User: The target is peptide-N4-(N-acetyl-beta-glucosaminyl)asparagine amidase A from Botryosphaeriales, possibly a single domain of it.

Target sequence: MGNGEIVNGHGPLTLQKALDIARDNESGVDPSVYAFLQRELQSVWSKLLAQPDDYVFTRDEFGLFNYFRQQYDGNEVATKAVQRFWNHYRNADPASRG

Starting antibody Fv, numbered sequentially along each chain: VH: EVQLVESGGGLVKPGGSLKLSCTASGFTVGNSDMSWVRQTPEKRLEWVAFIAGGRRVTYYPDTVKGRFTISRDNAENTLYLQMSSLKSEDTAIYYCARLDLFAYAYWGLGTTLTVSS VL: DIQMTQSPSSLSASLGGRVTITCKASQDVKNAVAWYQHKPGKGPRLLIHYASHLQPGIPSRFSGSGSGRDYSFSISNLEPEDVATYYCLQFYSGYSFGAGTKLELK

Here is the predicted structure of the unmutated complex.
């Protein structure tokens, strides 16, 4: 996931840093940070579409997907992927139970 | 059924201004990523503005940055493109488009802008 | 800026035939490529998403393939309604269209 990319006055961005910046600014996010997140999401979506019934998000990928989740309301592939994420991590790590 | 209807095109002199409208039905404009895309007389397609669904995020290519502004009115379910400092190179058919999964999935029929002396 | 080099610029083919149109990206676009059909007086129509995924309602005689920088779009069993201009789009970084391919029937 696009770690270390420099984006408009923010220095090197990791996915988690970009998500933190975006969440701290609610609906007024810096367009360059938003564009970075969109490109990262494209990578996740491409992986999901390659294995739509089997792909399990990592925790970082789920956080990114969840930031954009409203745009996927009603999307069956997305809905099933979210369910697979929770089933996987609930069974693997009781502390991550949602 | 998703529909997009553009209006407001016309003939404008260089340096002039014009505001295009796109009325949407079958979905809520404020919840979708939306864009304006133009087709030049040479039949080239070029995006010219983007507005994020649910976020106050817009971006533009360098060719129009500072001259074009995309906006929306959620109460009227309408997308706008305010254009200023128009150049002959801005002559095109302008399409309103909704993005699904990062690609332009729904388009209007277009409205024509001609910038000429 | 990512450039999409589309070939050929025009194409003439017989009914029932098969045509292939290509787009080469200036860098790897990670399959973030779409293909559009455009007819005069209408908005473009999305045919293929993410290089190879046929959109709902689009006939299966349309297909797409490719990876990395190299992408192809094909129409089999050509019909009169396929007369149109076809465009590729990359959406990996910004949005760039190919120059278009005008398809005519002999």
């Amino acid at each position: 996931m696009g770690n270390g990319e420099i984006v408009n006055g923010h220095g090197p961005l990791t996915l988690q840093k970009a998500l933190d910046i975006a969440r701290d600014n609610e609906s007024g996010v810096d367009p360059s940070v938003y564009a970075f997140l969109q490109r990262e999401l494209q990578s996740v979506w491409s992986k999901l579409l390659a294995q739509p019934d089997d792909y399990v998000f990592t925790r970082d990928e789920f956080g990114l997907f969840n930031y954009f989740r409203q745009q996927y309301d009603g999307n069956e592939v997305a809905t099933k992927a979210v369910q697979r994420f929770w089933n996987h991590y609930r069974n693997a790590d009781p502390a991550s139970r949602g | 059924e998703v529909q997009l209807v553009e209006s407001g095109g016309g003939l404008v002199k260089p340096g002039g201004s014009l505001k295009l409208s796109c009325t949407a039905s079958g979905f809520t404009v404020g919840n979708s990523d939306m864009s304006w895309v133009r087709q030049t007389p040479e039949k080239r397609l070029e995006w010219v503005a983007f507005i994020a669904g649910g976020r106050r995020v817009t971006y533009y290519p360098d060719t129009v940055k500072g001259r074009f502004t995309i906006s929306r009115d959620n109460a009227e379910n309408t997308l706008y493109l305010q254009m200023s400092s128009l150049k002959s190179e801005d002559t095109a058919i302008y399409y309103c488009a909704r993005l699904d999964l990062f690609a332009y999935a729904y388009w209007g029929l277009g409205t024509t802008l001609t910038v000429s002396s | 800026d990512i450039q999409m080099t589309q070939s050929p610029s025009s194409l003439s083919a017989s009914l029932g035939g098969r045509v292939t149109i290509t787009c080469k990206a200036s860098q790897d676009v990670k399959n973030a490529v779409a293909w559009y059909q455009h007819k005069p007086g209408k908005g473009p129509r999305l045919l293929i998403h993410y290089a190879s995924h046929l959109q709902p309602g689009i006939p299966s005689r349309f297909s797409g393939s490719g990876s990395g920088r190299d992408y192809s779009f094909s129409i089999s069993n050509l019909e009169p309604e396929d007369v149109a201009t076809y465009y590729c789009l990359q959406f990996y970084s910004g949005y760039s269209f190919g120059a278009g391919t005008k398809l005519e029937l002999k």

Advisor: All structures and binding effects here come from computation, not experiment.

User: What does VH Thr58 to Tyr do?

Advisor: It is predicted to be neutral. Either side chain only grazes target Pro31 from CDR-H2, so the ring adds little. VH Arg55 gains a hydrogen bond to target Tyr67, but the starting design stays.

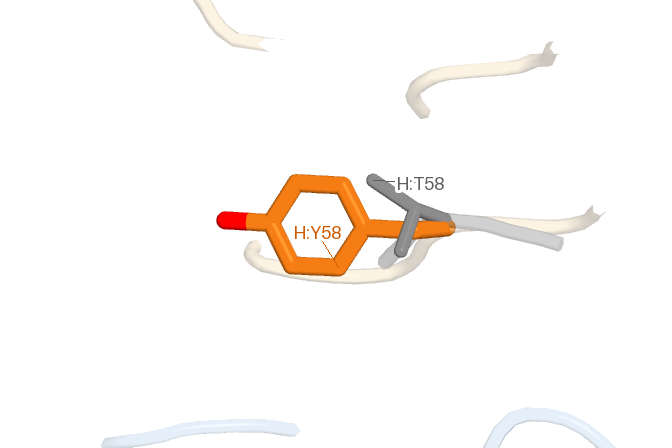
VH Thr58 to Tyr, old side chain gray and new orange, with no target residue (blue in close-ups) near enough to draw. The close-ups each come from a single predicted structure, whose polar contacts are dashed; a bond that most other predictions lack is treated as absent in the text.

User: And VL Ser93 to Thr?

Advisor: Predicted affinity holds level. Both small hydroxyl residues just brush target Arg39 from CDR-L3, and the mutation is dropped.

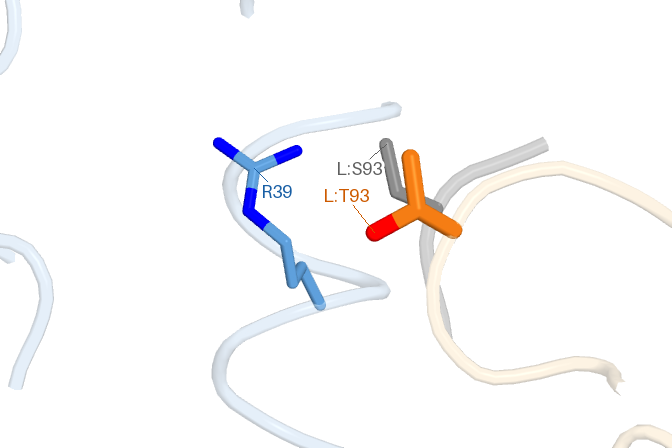
VL Ser93 to Thr, with target Arg39.

User: What about VH Asn31 to Asp, Asp33 to Asn and Arg56 to Ser together?

Advisor: This candidate ranks higher and becomes the best design so far. In CDR-H1, Asp31 remains marginal, while Asn33 turns a faint contact into a hydrogen bond with target Gln71. In CDR-H2, Ser56 bonds to the backbone of target Ser27, which arginine only skimmed. These bonds may help, though no mutation is tested alone. The VH Arg55 bond to target Tyr67 also reappears.

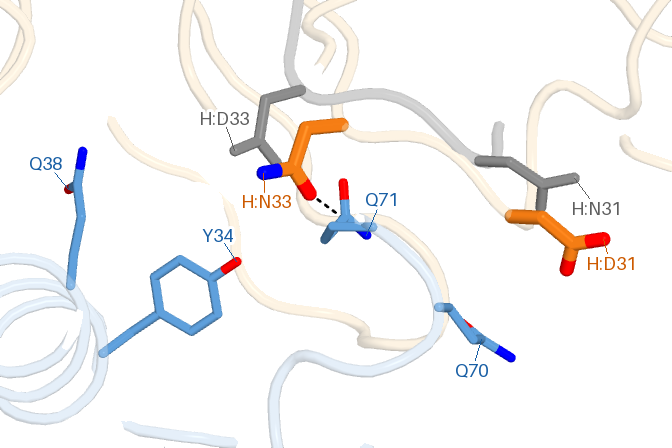
VH Asp33 to Asn and Asn31 to Asp, with target Tyr34, Gln38, Gln70 and Gln71.

User: How does VL Phe91 to Tyr fare?

Advisor: It ranks about the same and is not kept. Either ring rests against target Gln42, with a backbone hydrogen bond to it. VH Arg55 loses its bond to the target Tyr67 side chain, apparently at little cost.

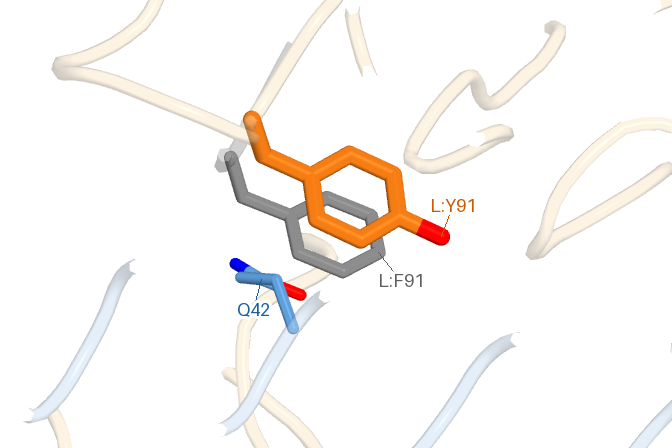
VL Phe91 to Tyr, with target Gln42.

User: Next are VH Asp100 to Glu, VH Leu101 to Met and VL Ser52 to Ala.

Advisor: Predicted affinity rises, and all three carry forward. In CDR-H3, Met101 keeps leucine's packing against target Trp45 and Tyr72, reaches Asn75 and bonds through its backbone to Gln71. Glu100 only edges up to target Gln71, and VL position 52 stays clear of the target. VH Tyr59 and Phe102 gain packing, while VL Phe91 loses its bond to target Gln42. Flexible methionine may fit the aromatic patch better, but its share is not isolated.

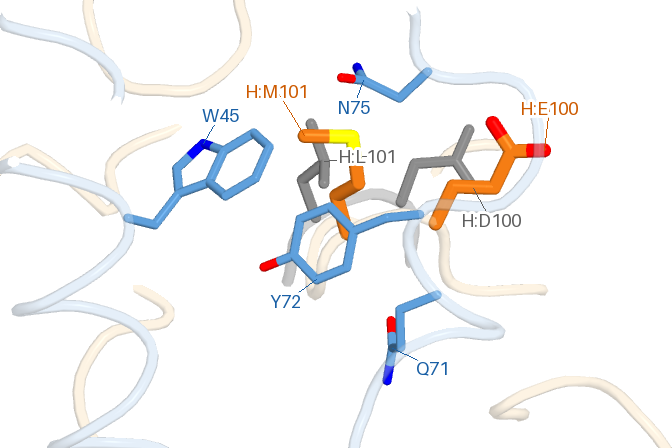
VH Leu101 to Met and Asp100 to Glu, with target Trp45, Gln71, Tyr72 and Asn75.

User: What of VH Asn33 to Asp, VL His53 to Ile and VL Tyr92 to Ile?

Advisor: The set is predicted to be deleterious and is discarded. Asp33 still bonds to target Gln71, and position 53 stays at the fringe of Leu49. Ile92 keeps contact with target Gln42 but loses tyrosine's packing against Arg39, a plausible cause. VH Ser56 also stops packing against target Ser27.

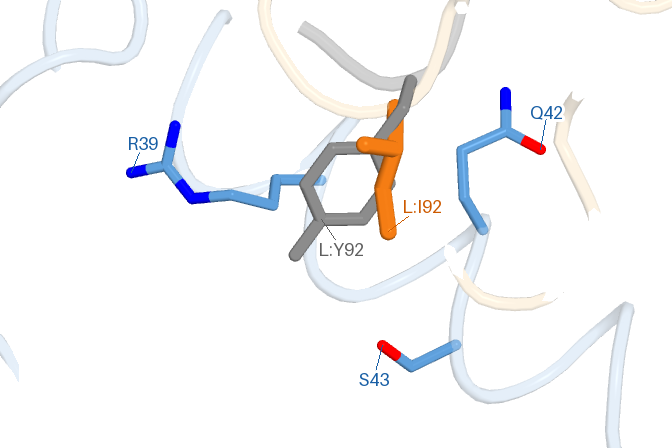
VL Tyr92 to Ile, with target Arg39, Gln42 and Ser43.

User: And VH Asn33 to Thr, Arg55 to Gln and Glu100 to Asn?

Advisor: This candidate ranks lower, so it is set aside. The antibody shifts on the target: Thr33 loses the hydrogen bond to Gln71, and Gln55 leaves Tyr67 for Glu26, Val29 and Tyr34. Asn100 finds target Tyr72, Asp73 and Asn75, and VH Arg98 forms a salt bridge with Asp73. These gains seem not to repay the losses, which include packing by VH Phe50, Ser56 and Val57.

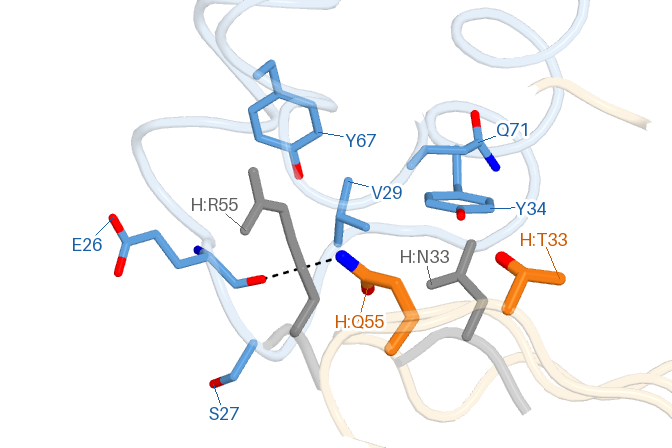
VH Arg55 to Gln and Asn33 to Thr, with target Glu26, Ser27, Val29, Tyr34, Tyr67 and Gln71.

User: What happens with VH Ser56 to Arg, VH Met101 to Leu and VL Tyr92 to Arg?

Advisor: Predicted affinity falls sharply, and none is kept. Arg56 preserves the contacts with target Ser27, but Leu101 gives up Asn75 and the bond to Gln71. Arg92 trades tyrosine's packing for a bond to the backbone of target Arg39, bringing like charges together. VH Phe50 and Phe102 also lose packing, despite new VH bonds to target Gln70 and Gln71. Several causes may combine.

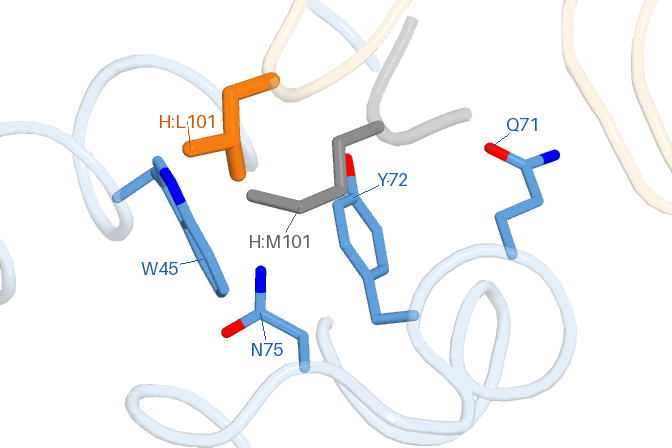
VH Met101 to Leu, with target Trp45, Gln71, Tyr72 and Asn75.

User: How about VH Val57 to Tyr, VH Leu99 to Gly and VL Tyr92 to Arg?

Advisor: They rank far lower and are dropped. No reliable complex emerges, so only the old contacts offer clues. Val57 lies against target Val29 and Tyr34, Leu99 grazes Gln71, and Tyr92 leans on Arg39 and Gln42. Arg92 is a suspect again, though a bulky Tyr57 or loop-loosening Gly99 could contribute.

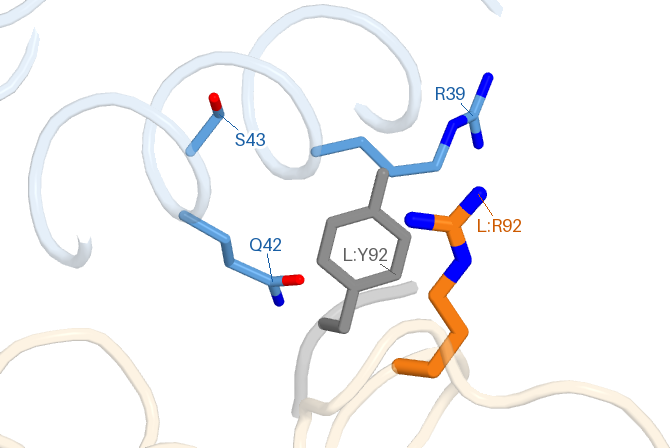
VL Tyr92 to Arg, with target Arg39, Gln42 and Ser43.

User: What does VH Ala52 to Pro do?

Advisor: It is predicted to be beneficial, giving a new best design so far. Alanine's contact with target Tyr34 disappears and proline makes no lasting replacement, so the effect looks indirect, perhaps through shaping CDR-H2. VH Ser56 exchanges its earlier contacts with target Ser27 for a backbone-to-backbone bond. VH Arg55 settles against Ser27 while losing its bond to the target Tyr67 backbone, and the VH Asp31 backbone bonds to target Gln70.

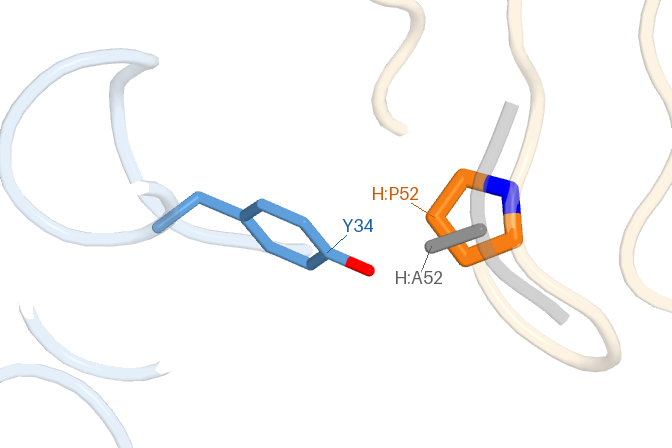
VH Ala52 to Pro, with target Tyr34.

User: And VH Asn33 to Leu, VL Tyr92 to Lys and VL Tyr95 to Asn?

Advisor: This candidate ranks much lower and is not adopted. Its placement is too uncertain to read new contacts. Leu33 removes a polar group beside target Gln71, Lys92 would put positive charge near Arg39, and Asn95 replaces a ring that only skirts Gln38. Their effects cannot be separated.

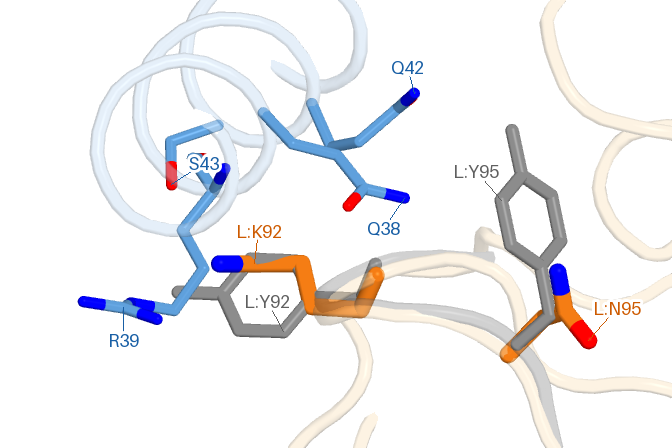
VL Tyr92 to Lys and Tyr95 to Asn, laid onto the earlier pose, with target Gln38, Arg39, Gln42 and Ser43.

User: What about VL Tyr92 to Trp alone?

Advisor: Predicted affinity drops steeply, with no dependable binding arrangement, so tyrosine stays. Being aromatic is apparently not enough beside target Arg39 and Gln42, where the larger indole may not fit.

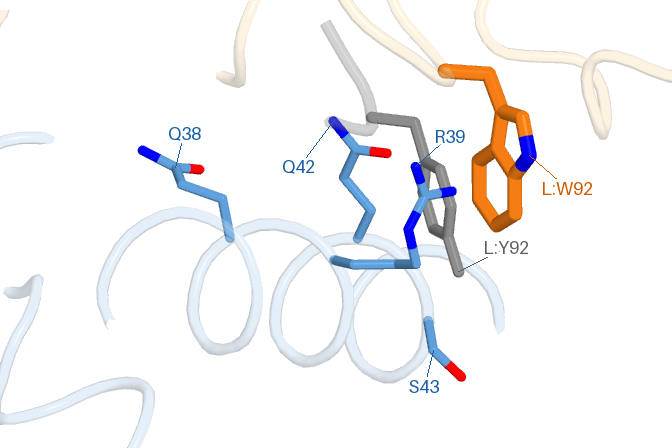
VL Tyr92 to Trp, with target Gln38, Arg39, Gln42 and Ser43.

User: Next come VH Ser56 to Asp, VH Phe102 to Tyr and VL Phe91 to Tyr.

Advisor: Together they are predicted to be strongly deleterious and are discarded. The model cannot settle on a complex. Tyr91 was tolerated earlier, which points toward Asp56, adding charge near target Ser27, or Tyr102, altering a ring nestled among target Gln38, Leu41, Phe68, Gln71 and Tyr72.

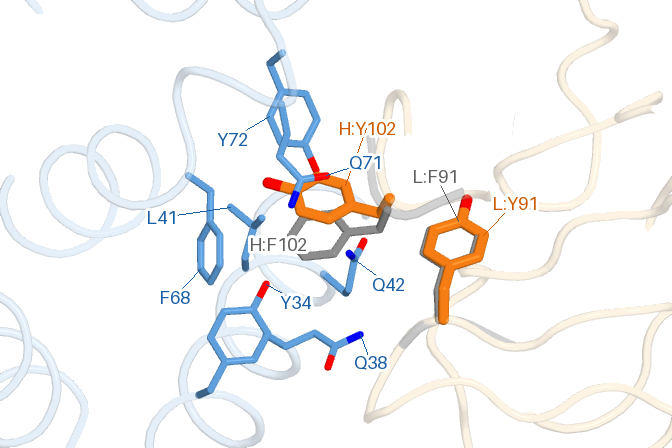
VH Phe102 to Tyr and VL Phe91 to Tyr, laid onto the earlier pose, with target Gln38, Leu41, Gln42, Phe68, Gln71 and Tyr72.

User: How does VL Tyr92 to Gly fare?

Advisor: It ranks far lower and is left behind. Glycine loses target Arg39 and scarcely reaches Gln42. The antibody shifts, and although VL Phe91 regains a bond to Gln42, VH residues 55 to 57 lose contacts with target Ser27. Tyrosine's fit seems to steady the whole arrangement.

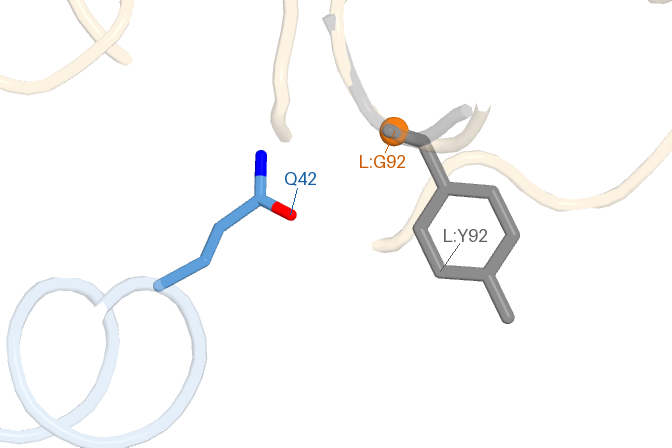
VL Tyr92 to Gly, the old binder laid onto the new pose, with target Gln42.

User: And VH Phe102 to Tyr by itself?

Advisor: Predicted affinity falls heavily, so phenylalanine remains. The added hydroxyl alone leaves no trustworthy complex. The partly hydrophobic pocket at target Leu41, Phe68 and Tyr72 probably lacks room or a bonding partner for it. This mutation could account for the earlier combination's result.

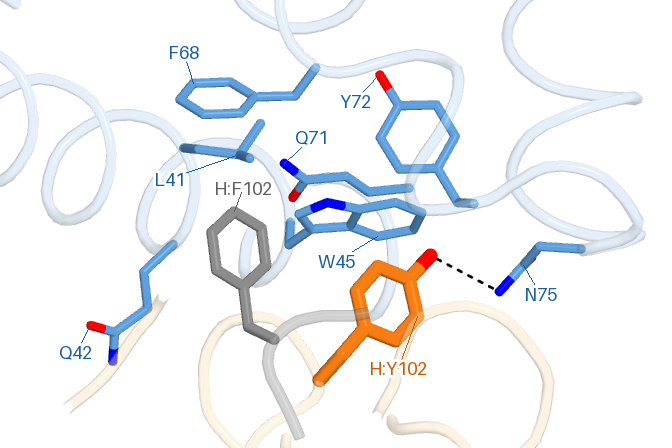
VH Phe102 to Tyr, with target Leu41, Gln42, Trp45, Phe68, Gln71 and Tyr72.

User: What does VL Phe91 to Gly do?

Advisor: It is predicted to be highly deleterious and is not kept. The backbone still bonds to target Gln38 and adds Gln42, but the ring's packing against Gln42 vanishes. VL Tyr50 trades packing there for a hydrogen bond, and VH Asp31 and Asn33 lose contacts with target Gln70 and Gln71. Since tyrosine was tolerated, the ring's bulk likely supports the interface.

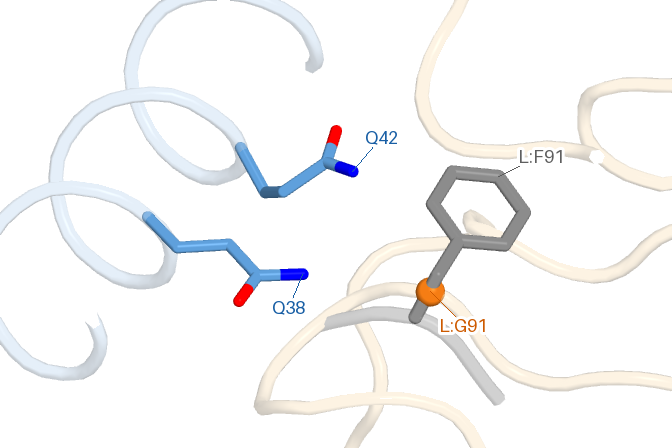
VL Phe91 to Gly, with target Gln38 and Gln42.

User: Which design is best overall?

Advisor: The one with VH Asn31 to Asp, Asp33 to Asn, Ala52 to Pro, Arg56 to Ser, Asp100 to Glu and Leu101 to Met, plus VL Ser52 to Ala. It ranks far above the start, with a confidently predicted interface.

Its sequence: VH: EVQLVESGGGLVKPGGSLKLSCTASGFTVGDSNMSWVRQTPEKRLEWVAFIPGGRSVTYYPDTVKGRFTISRDNAENTLYLQMSSLKSEDTAIYYCARLEMFAYAYWGLGTTLTVSS VL: DIQMTQSPSSLSASLGGRVTITCKASQDVKNAVAWYQHKPGKGPRLLIHYAAHLQPGIPSRFSGSGSGRDYSFSISNLEPEDVATYYCLQFYSGYSFGAGTKLELK

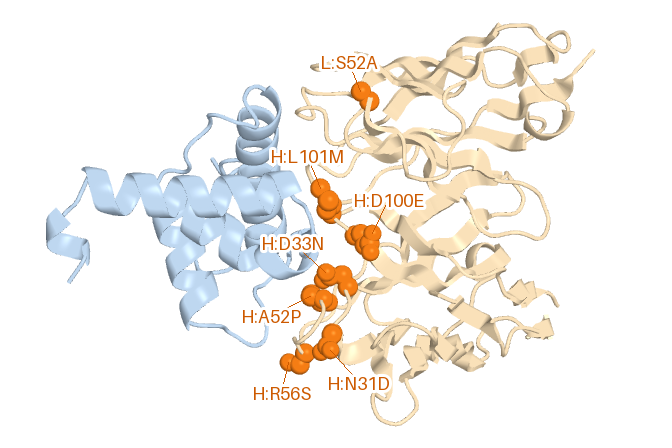
The final complex, target pale blue and binder pale orange, with side chains that differ from the start as orange spheres.

User: What does this target want from a binder?

Advisor: The predictions favor closely fitted rings against its helices: phenylalanine at VH 102 beside target Leu41, Phe68 and Tyr72, tyrosine at VL 92 against Arg39 and Gln42, and phenylalanine or tyrosine at VL 91 against Gln42. VL Tyr50 and a flexible, hydrophobic VH Met101 cover target Trp45.

They also favor proline at VH 52, with VH Ser56 and Val57 pairing backbones with target Ser27. VH Asn33 beside target Gln71 and VH Arg55 beside Tyr67 look suitable, though they, like Ser56 and Met101, are only varied in combinations.

They disfavor a hydroxyl on the VH 102 ring, glycine at VL 91 or 92, tryptophan at VL 92 and, less certainly, isoleucine or a positive charge there. Extra hydrogen bonds do not appear to make up for losing these rings' packing.